Scientist: The target is a DUF6314 domain-containing protein from Alphaproteobacteria: MRLAEFEGRWRIDREIDDHLTGQKGRFEGAALFAPVADGLLYSENGVLSLGGQEMRAERRYLWRESGQGAQLLFADGRPFHFVDLTIPQPEASHDCPPDWYEVAYDFTAWPNWHATWHVTGPRKDYTMVSAFSRAGPLPK

The starting binder is a nanobody, numbered sequentially rather than by an antibody scheme: QLQLVESGGGLVQAGGSLRLSCTASGSTGDLGWFRQGPGKEREFVAVILPIGGFKYYVDSVKGRFTISRDNAKNTLYLQMNSLKSEDTAVYYCAALPGLLLVPDYWGKGTRVTVSS

Predicted starting complex, target first:
Amino acid sequence: MRLAEFEGRWRIDREIDDHLTGQKGRFEGAALFAPVADGLLYSENGVLSLGGQEMRAERRYLWRESGQGAQLLFADGRPFHFVDLTIPQPEASHDCPPDWYEVAYDFTAWPNWHATWHVTGPRKDYTMVSAFSRAGPLPK
Amino acid sequence: QLQLVESGGGLVQAGGSLRLSCTASGSTGDLGWFRQGPGKEREFVAVILPIGGFKYYVDSVKGRFTISRDNAKNTLYLQMNSLKSEDTAVYYCAALPGLLLVPDYWGKGTRVTVSS
């Protein structure tokens, strides 16, 4: 895969399973990969449903072009993880003490793809599965 | 152990702005703001995760409040714009174990009063 193939608008359907509490959550939203000088600026927003409450949610990353993949950076420029886009199911990790983050991507059904996060720490143990599909044309 | 100290509360007119701060004494995970209005239960306002800049807001403040964090100062902020009388509350800084909004640690709170 090439980073440029991610450009554009996506629908996100994300499921969250908190293994410490047994609670489940769901996020429904949209994402945009917008061109910037050295990659794509990823932004998402939507509604998290958790414990009978709905919350507005947002996040941003930079997906910087880097060799055969993308270096993800947080919004403040700190390194996050690298995605090898030559592998159909790349995996990565990120040490964010006291927590540990693991991610597995699956591009084998492109343009549908998903990312599975497992986050562990002294007070955390949860899984997030984000499913991405192409969004249709947006109304003006 | 972990201490959270809020500041920046006060009296402000409707439509005005106020910035709350929360300083943490040690390493923290996810940080957030909760509030308790007169005669009401404590409610979620906003949370920011250290990873990825995930920010979540209660619907009633979306577009008016902005949560942010300065890692160098170990300080959490809540910028509150276009304040309304229903925003009157004691605002609490909290440390959370994750996305599930069940805080482990609380600050003592800072009072915000929005006058008409």
């Amino acid at each position: 895969m090439r980073l440029a193939e991610f450009e554009g608008r996506w629908r996100i359907d994300r499921e969250i399973d908190d293994h410490l509490t047994g609670q489940k959550g769901r996020f429904e939203g949209a994402a945009l990969f917008a061109p910037v000088a050295d990659g794509l600026l990823y932004s998402e927003n939507g509604v998290l449903s958790l414990g009978g409450q709905e919350m507005r949610a947002e996040r941003r990353y930079l997906w910087r072009e880097s060799g055969q993949g993308a270096q993800l950076l947080f919004a403040d420029g700190r390194p996050f993880h690298f995605v090898d886009l030559t592998i159909p199911q790349p995996e990565a990790s990120h040490d964010c003490p006291p927590d540990w983050y693991e991610v597995a991507y699956d591009f084998t059904a492109w343009p549908n793809w998903h990312a599975t996060w497992h986050v562990t720490g002294p007070r955390k143990d949860y899984t997030m599965v984000s499913a991405f599909s192409r969004a249709g044309p947006l109304p003006k | 152990q972990l201490q959270l100290v809020e500041s920046g509360g006060g009296l402000v007119q409707a439509g005005g702005s106020l910035r709350l701060s929360c300083t943490a004494s040690g390493s923290t995970g996810d940080l957030g703001w909760f509030r308790q209005g007169p005669g009401k239960e404590r409610e979620f306002v906003a949370v920011i995760l250290p990873i990825g800049g995930f920010k979540y807001y209660v619907d009633s403040v979306k577009g008016r409040f902005t949560i942010s964090r300065d890692n160098a100062k170990n300080t959490l902020y809540l910028q509150m714009n276009s304040l309304k009388s229903e925003d009157t509350a004691v605002y609490y800084c909290a440390a959370l174990p994750g996305l599930l909004l069940v805080p482990d640690y609380w600050g003592k709170g800072t009072r915000v009063t929005v006058s008409s």

Where does it sit?

Colleague: Across target strands bearing hydrophobic L48, L50 and M55 and charged E58, R59 and K124, and against loops bearing F80 and R123. Every structure and binding effect here is computed, not observed.

Scientist: Binder I51 rests against target F80 and Y101. What is the predicted effect of I51→V on binding?

Colleague: Decline. Valine is a carbon shorter, but the variant can't be placed reliably, so the cause is unclear.

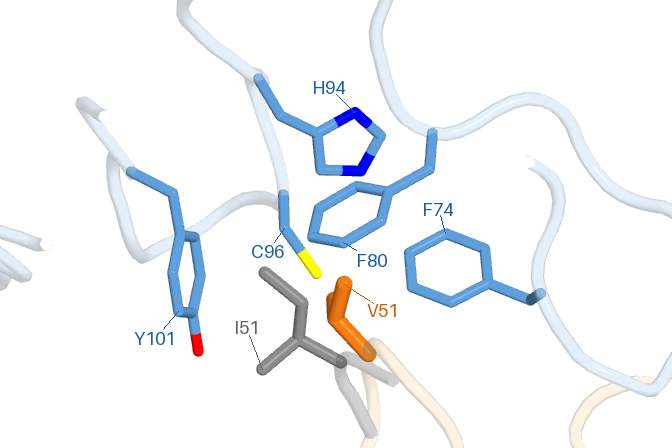
I51→V overlaid on the parent's pose near target F80 and Y101, with the old side chain gray, the new orange and target residues blue. Dashes in these pictures mark polar contacts in a single prediction; the text follows the consensus of the predictions, so the two can differ.

Scientist: Binder G29 grazes target K124, L99 touches I16, and L101 touches M55. Is G29→Y with L99→F and L101→T an upgrade or a downgrade?

Colleague: A predicted upgrade, so this becomes the parent, the design that later edits build on and are compared with. F99 reaches target I16, L48, L50 and Y126, while T101 skims T21 and Y29 has no consistent partner. The ring probably fills a hydrophobic patch, though no edit is isolated.

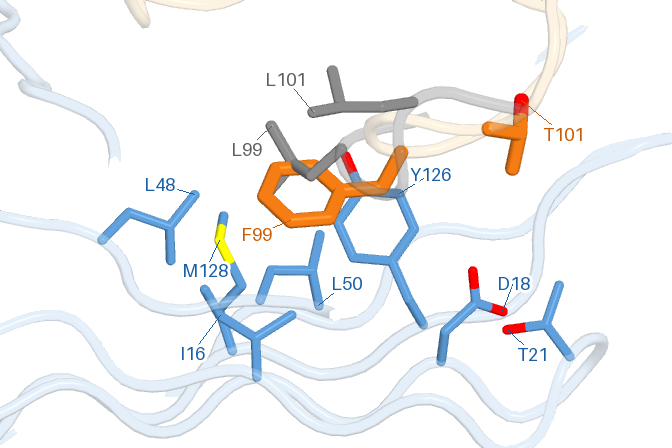
L99→F and L101→T beside target I16, T21, L48, L50 and Y126.

Scientist: F99→I replaces the ring on that patch. Is it predicted to bind better?

Colleague: No, worse. Isoleucine keeps target L50 and Y126 but loses I16 and L48. That lost coverage seems to outweigh gains elsewhere, including a salt bridge from binder D59 to target R56.

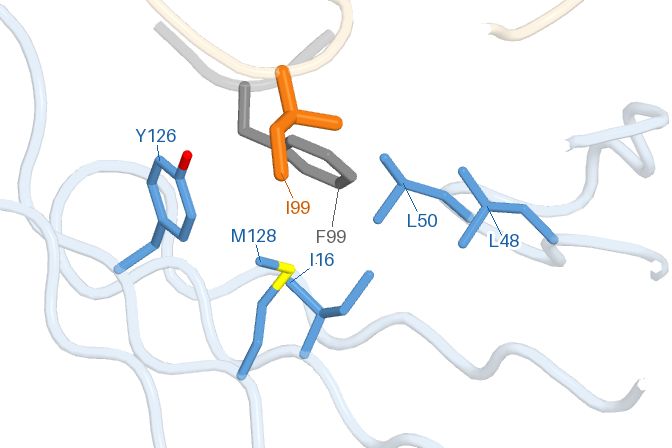
F99→I among target I16, L48, L50 and Y126.

Scientist: Next to F99, binder L100 touches target L50 and M55. Does binding rise with F99→W and L100→I?

Colleague: No, it's predicted to fall sharply, with no dependable pose. Tryptophan may be too bulky, or isoleucine's branching may fit poorly.

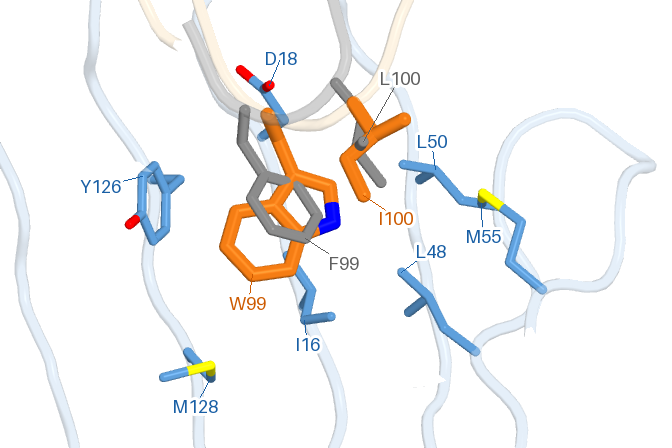
F99→W and L100→I near target I16, L50, M55 and Y126.

Scientist: Binder D30 forms a salt bridge with target K124, and G53 brushes E58 and R59. D30→Y with G53→L: good idea or bad?

Colleague: Bad; predicted binding drops steeply and the placement is uncertain. Losing the charge pair could hurt, as could crowding from leucine.

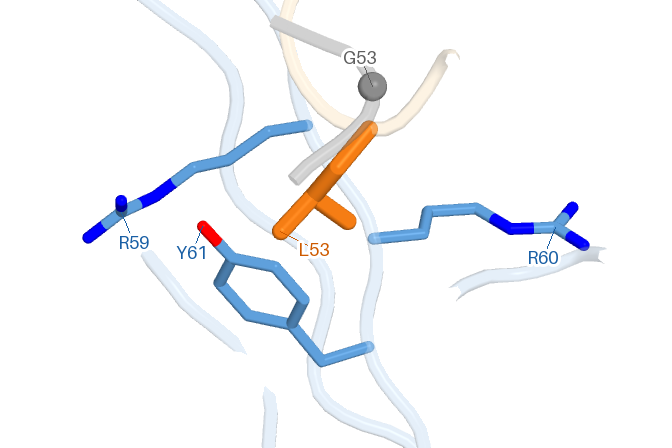
G53→L overlaid on the parent's pose beside target R59, R60 and Y61.

Scientist: Binder G52 lightly meets target R59, R60, Y61 and F74. Binder K55 lies against target E58, their backbones hydrogen-bonded. I claim G52→W with K55→N binds better. Agree?

Colleague: Disagree; it's predicted to bind worse. No clear pose emerges, but tryptophan may not fit where glycine does.

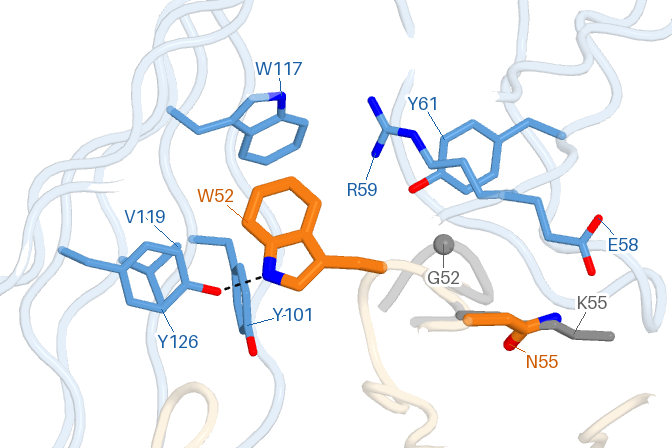
G52→W and K55→N with target E58, R59, Y61 and Y101.

Scientist: D30→M changes only the binder's partner for target K124. A verdict on the expected effect?

Colleague: Decline. It's a large one, without a trustworthy pose. Methionine is uncharged, like the earlier tyrosine, which suggests the salt bridge matters.

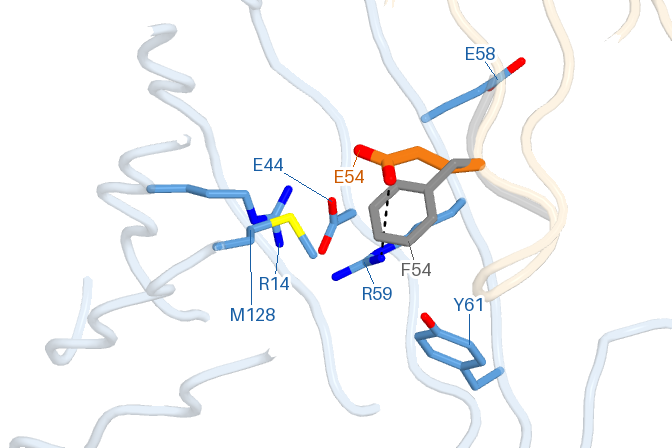
F54→E is shown near target R14, E44, E58, R59 and M128.

Scientist: Binder F54 touches target R59 and M128, and binder P97 touches target R123. Is F54→E with P97→D an upgrade or a downgrade?

Colleague: A large predicted downgrade, with the pose unresolved. Acids near arginines sound attractive, but these edits remove an aromatic surface and proline's backbone restraint, either of which may matter more.

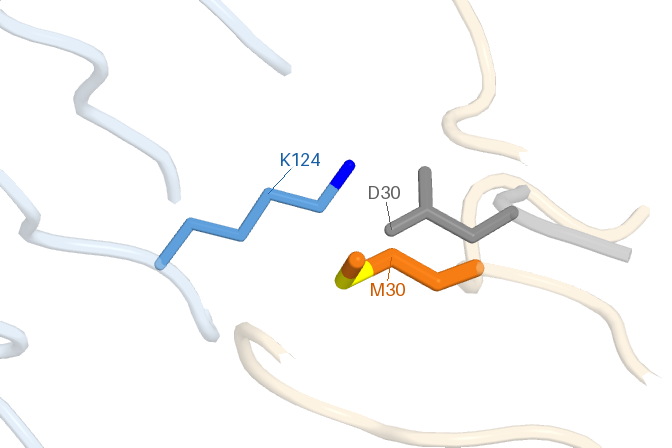
D30→M is shown beside target K124.

Scientist: K55→T alters the binder residue lying along target E58. Is that predicted to be the better binder?

Colleague: No, worse. The backbone pairing survives, threonine adds a hydrogen bond to E58's backbone, and binder Y29 gains one to target R123. Lysine's packing against E58 disappears, though, and perhaps its charge helps too.

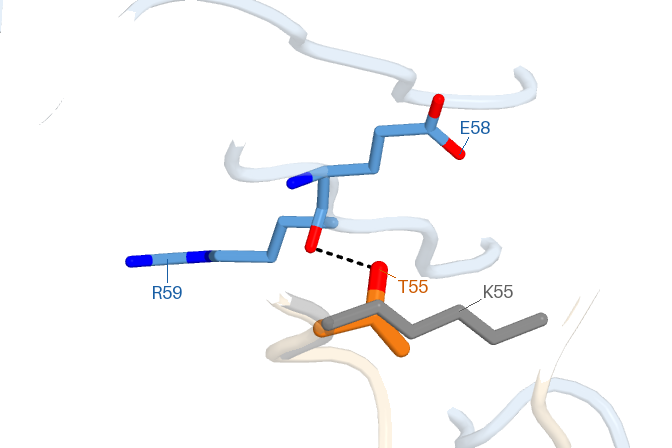
K55→T beside target E58 and R59.

Scientist: Binder F99 covers target I16, L48, L50 and Y126. Does binding rise after F99→E?

Colleague: No, modelled binding falls a long way, and the binder finds no convincing position. Burying a charge in that greasy patch is probably costly.

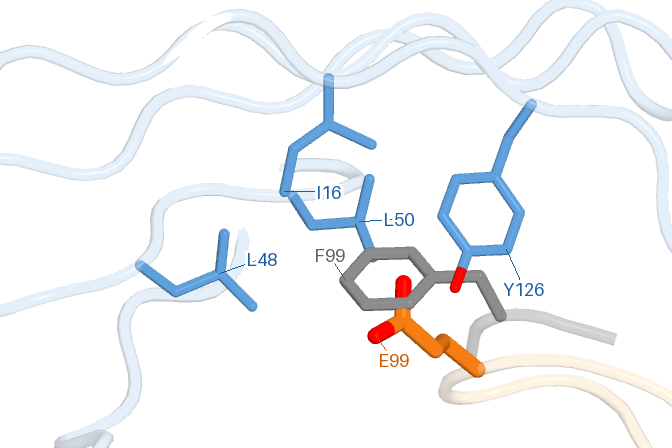
F99→E among target I16, L48, L50 and Y126.

Scientist: Binder T28 touches target C96 and hydrogen-bonds to target P97's backbone. Binder Y56 lies on target L48, M55 and A57, while G52 makes only glancing contacts. T28→S, G52→A and Y56→W: good idea or bad?

Colleague: Bad; expected affinity drops heavily, with no reliable structure. Each edit looks conservative, but alanine or tryptophan might overfill a snug space.

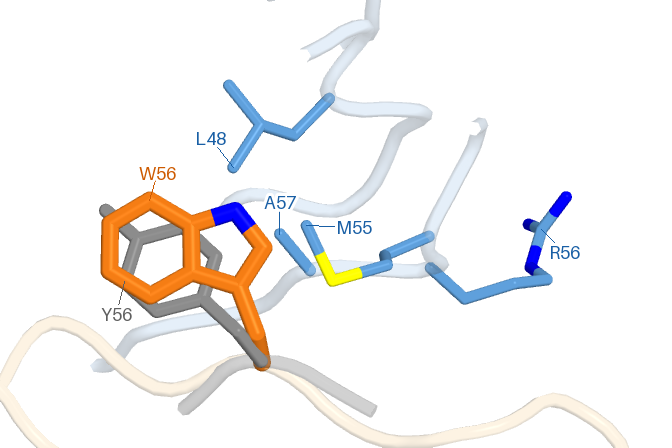
Y56→W near target L48, M55, R56 and A57.

Scientist: Binder D104 forms a salt bridge with target R123, K55 pairs with E58, and L100 meets L50 and M55. My claim is that K55→R, L100→V and D104→S together bind better. Agree?

Colleague: Disagree; the prediction is far worse, and the contacts can't be assigned. Serine gives up the charge and valine shortens the hydrophobic reach, so several causes are plausible.

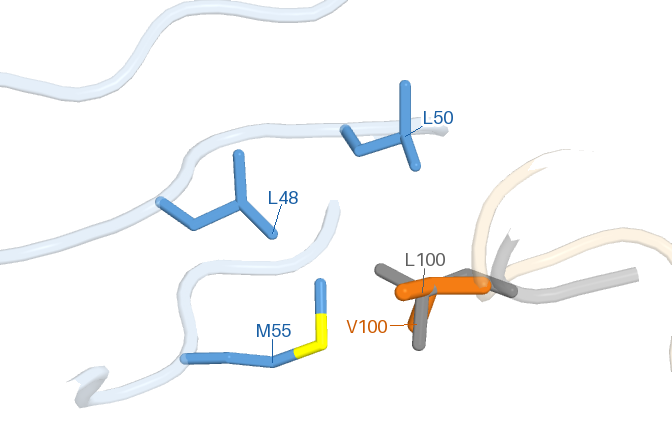
L100→V near target L48, L50 and M55.

Scientist: Binder T28 holds target C96 and P97, and binder L49 just reaches target Y126. A verdict on the predicted effect of T28→L with L49→F?

Colleague: Decline. It's steep, and leaves the pose in doubt. Leucine lacks threonine's hydroxyl, which may cost a hydrogen bond, but phenylalanine could also crowd the site.

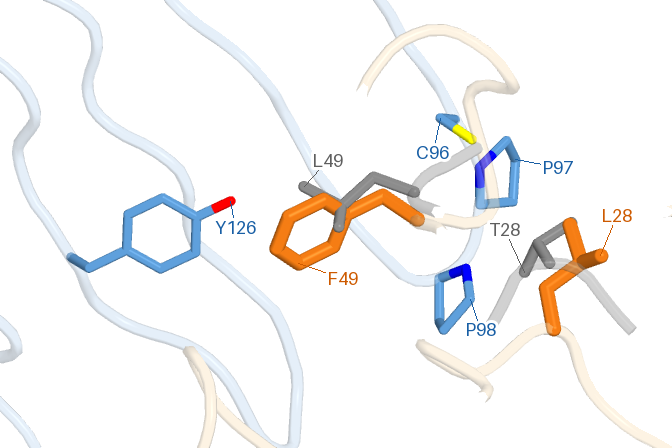
T28→L and L49→F with target C96, P97, P98 and Y126.

Scientist: Binder G98 grazes target R123 and K124, T101 skims T21, and K55 lies along E58. Are K55→L, G98→N and T101→Y together an upgrade or a downgrade?

Colleague: A predicted downgrade. L55 keeps the E58 contacts, N98 hydrogen-bonds to target R123's backbone and touches K124, and Y101 hydrogen-bonds to target D18 and touches T21. Binder L100 trades target M55 for D18. That trade or the lost lysine charge might offset the gains, but the contacts don't settle it.

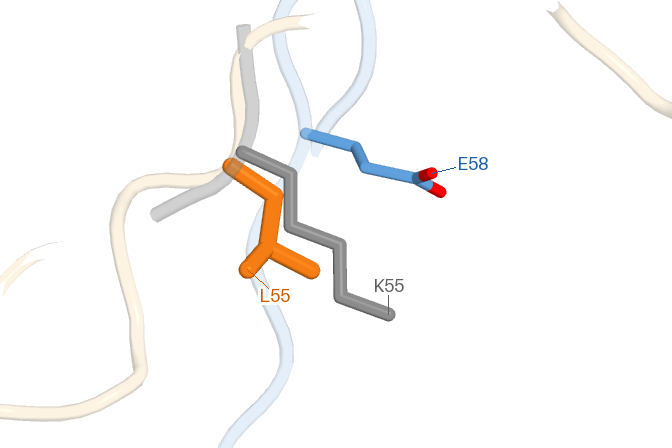
K55→L beside target E58.

Scientist: With binder G98 near target R123 and K124, and L100 on L50 and M55, is G98→Y with L100→I predicted to bind better?

Colleague: No, far worse, and without a credible placement. Both designs containing L100→I fare badly, but neither isolates it, and the loop may need glycine's flexibility.

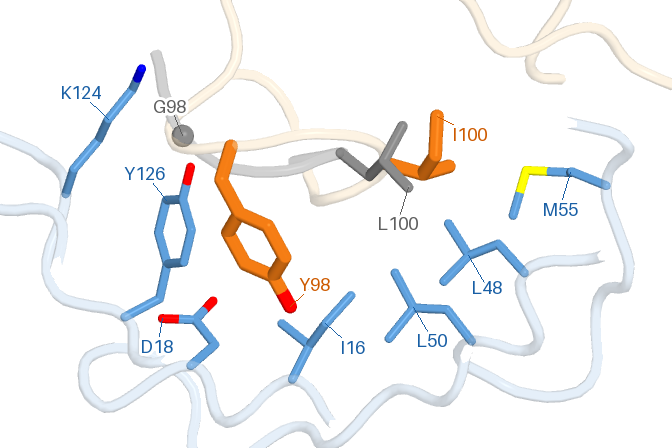
G98→Y and L100→I near target L50, M55, K124 and Y126.

Scientist: Binder P97 leans on target R123, G98 brushes R123 and K124, and L49 brushes Y126. Does binding rise with L49→F, P97→H and G98→Q?

Colleague: No, computed binding falls sharply. The geometry is uncertain, though replacing a proline-glycine pair could reshape the loop presenting F99.

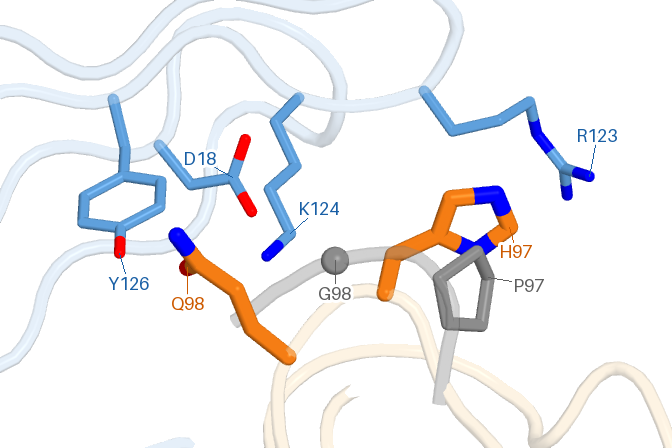
P97→H and G98→Q overlaid on the parent's pose near target R123, K124 and Y126.

Scientist: In this parent, binder I51 touches target F74, F80 and Y101, while binder V102 has no lasting contact. I51→V with V102→R: good idea or bad?

Colleague: Good; predicted affinity rises, and this becomes the parent. V51 keeps those partners and adds target H94 and C96, while R102 still has no consistent partner. Valine may settle more snugly here, but it hurts the starting design, so any benefit seems to depend on context. The arginine could also contribute indirectly.

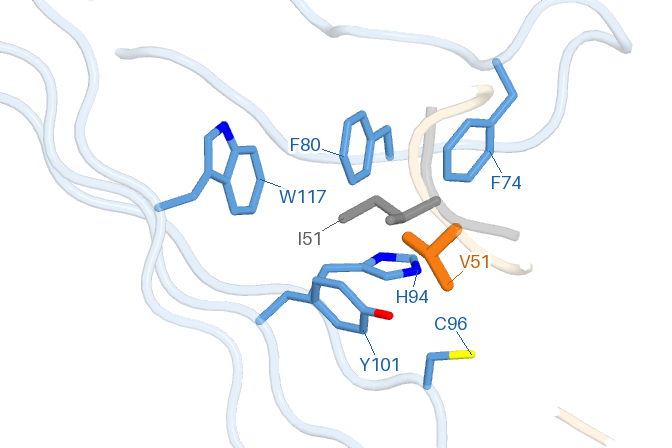
I51→V among target F74, F80, H94, C96 and Y101.

Scientist: Binder F54 sits against target R59 and M128. I claim F54→I beats the parent. Agree?

Colleague: Agree; it's predicted to bind better, and the edit is kept. I54 retains only R59, binder D59 loses target R56, and binder F99 loses target I16. The contacts don't explain the gain.

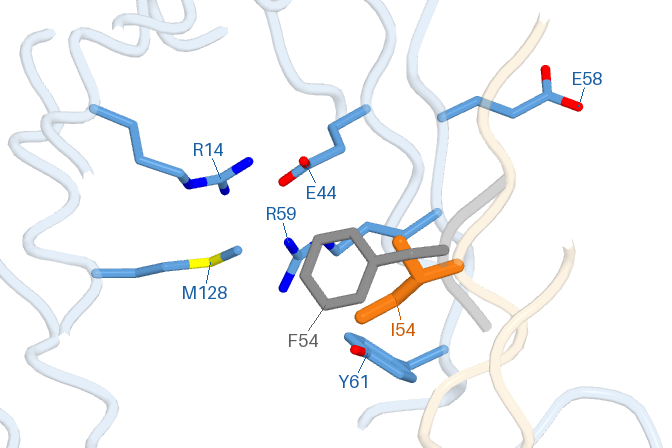
F54→I near target E58, R59, Y61 and M128.

Scientist: Which design is best overall?

Colleague: That one, carrying G29→Y, I51→V, F54→I, L99→F, L101→T and V102→R. Its interface is modelled with confidence, and it's predicted to bind far better than the start: QLQLVESGGGLVQAGGSLRLSCTASGSTYDLGWFRQGPGKEREFVAVILPVGGIKYYVDSVKGRFTISRDNAKNTLYLQMNSLKSEDTAVYYCAALPGFLTRPDYWGKGTRVTVSS

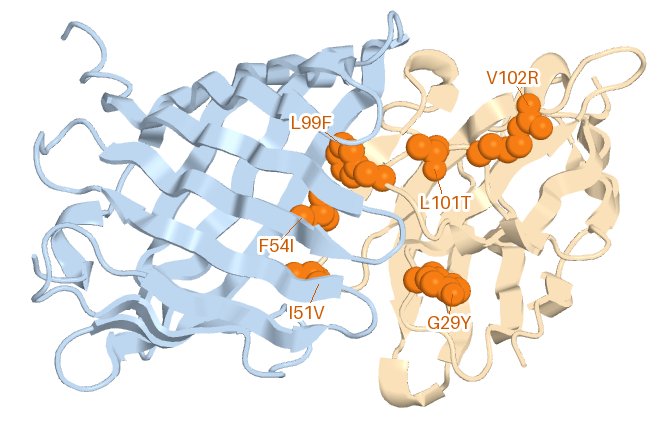
The final complex, with the target pale blue, the binder pale orange and side chains that differ from the start as orange spheres.

Scientist: So what does this target want from a binder?

Colleague: The predictions favor well-fitted hydrophobic side chains. Binder F99 covers target L50, Y126 and M128, with binder L100 and Y56 on nearby M55. Binder V51 occupies the aromatic pocket around target F74, F80 and Y101, though valine is favored only alongside other edits. At binder position 54, isoleucine is preferred to phenylalanine against target R59.

They also favor keeping the polar anchors: binder D30 and D104 opposite target K124 and R123, binder T28 bonded to target P97's backbone, and the backbones of binder K55 and Y57 paired with target E58 and R56.

The clearest things to avoid are isoleucine or an acid at binder 99, losing the acid at 30, and threonine at 55. Designs replacing binder P97 or enlarging G52, G53 or G98 are also all predicted worse, although those edits never come alone.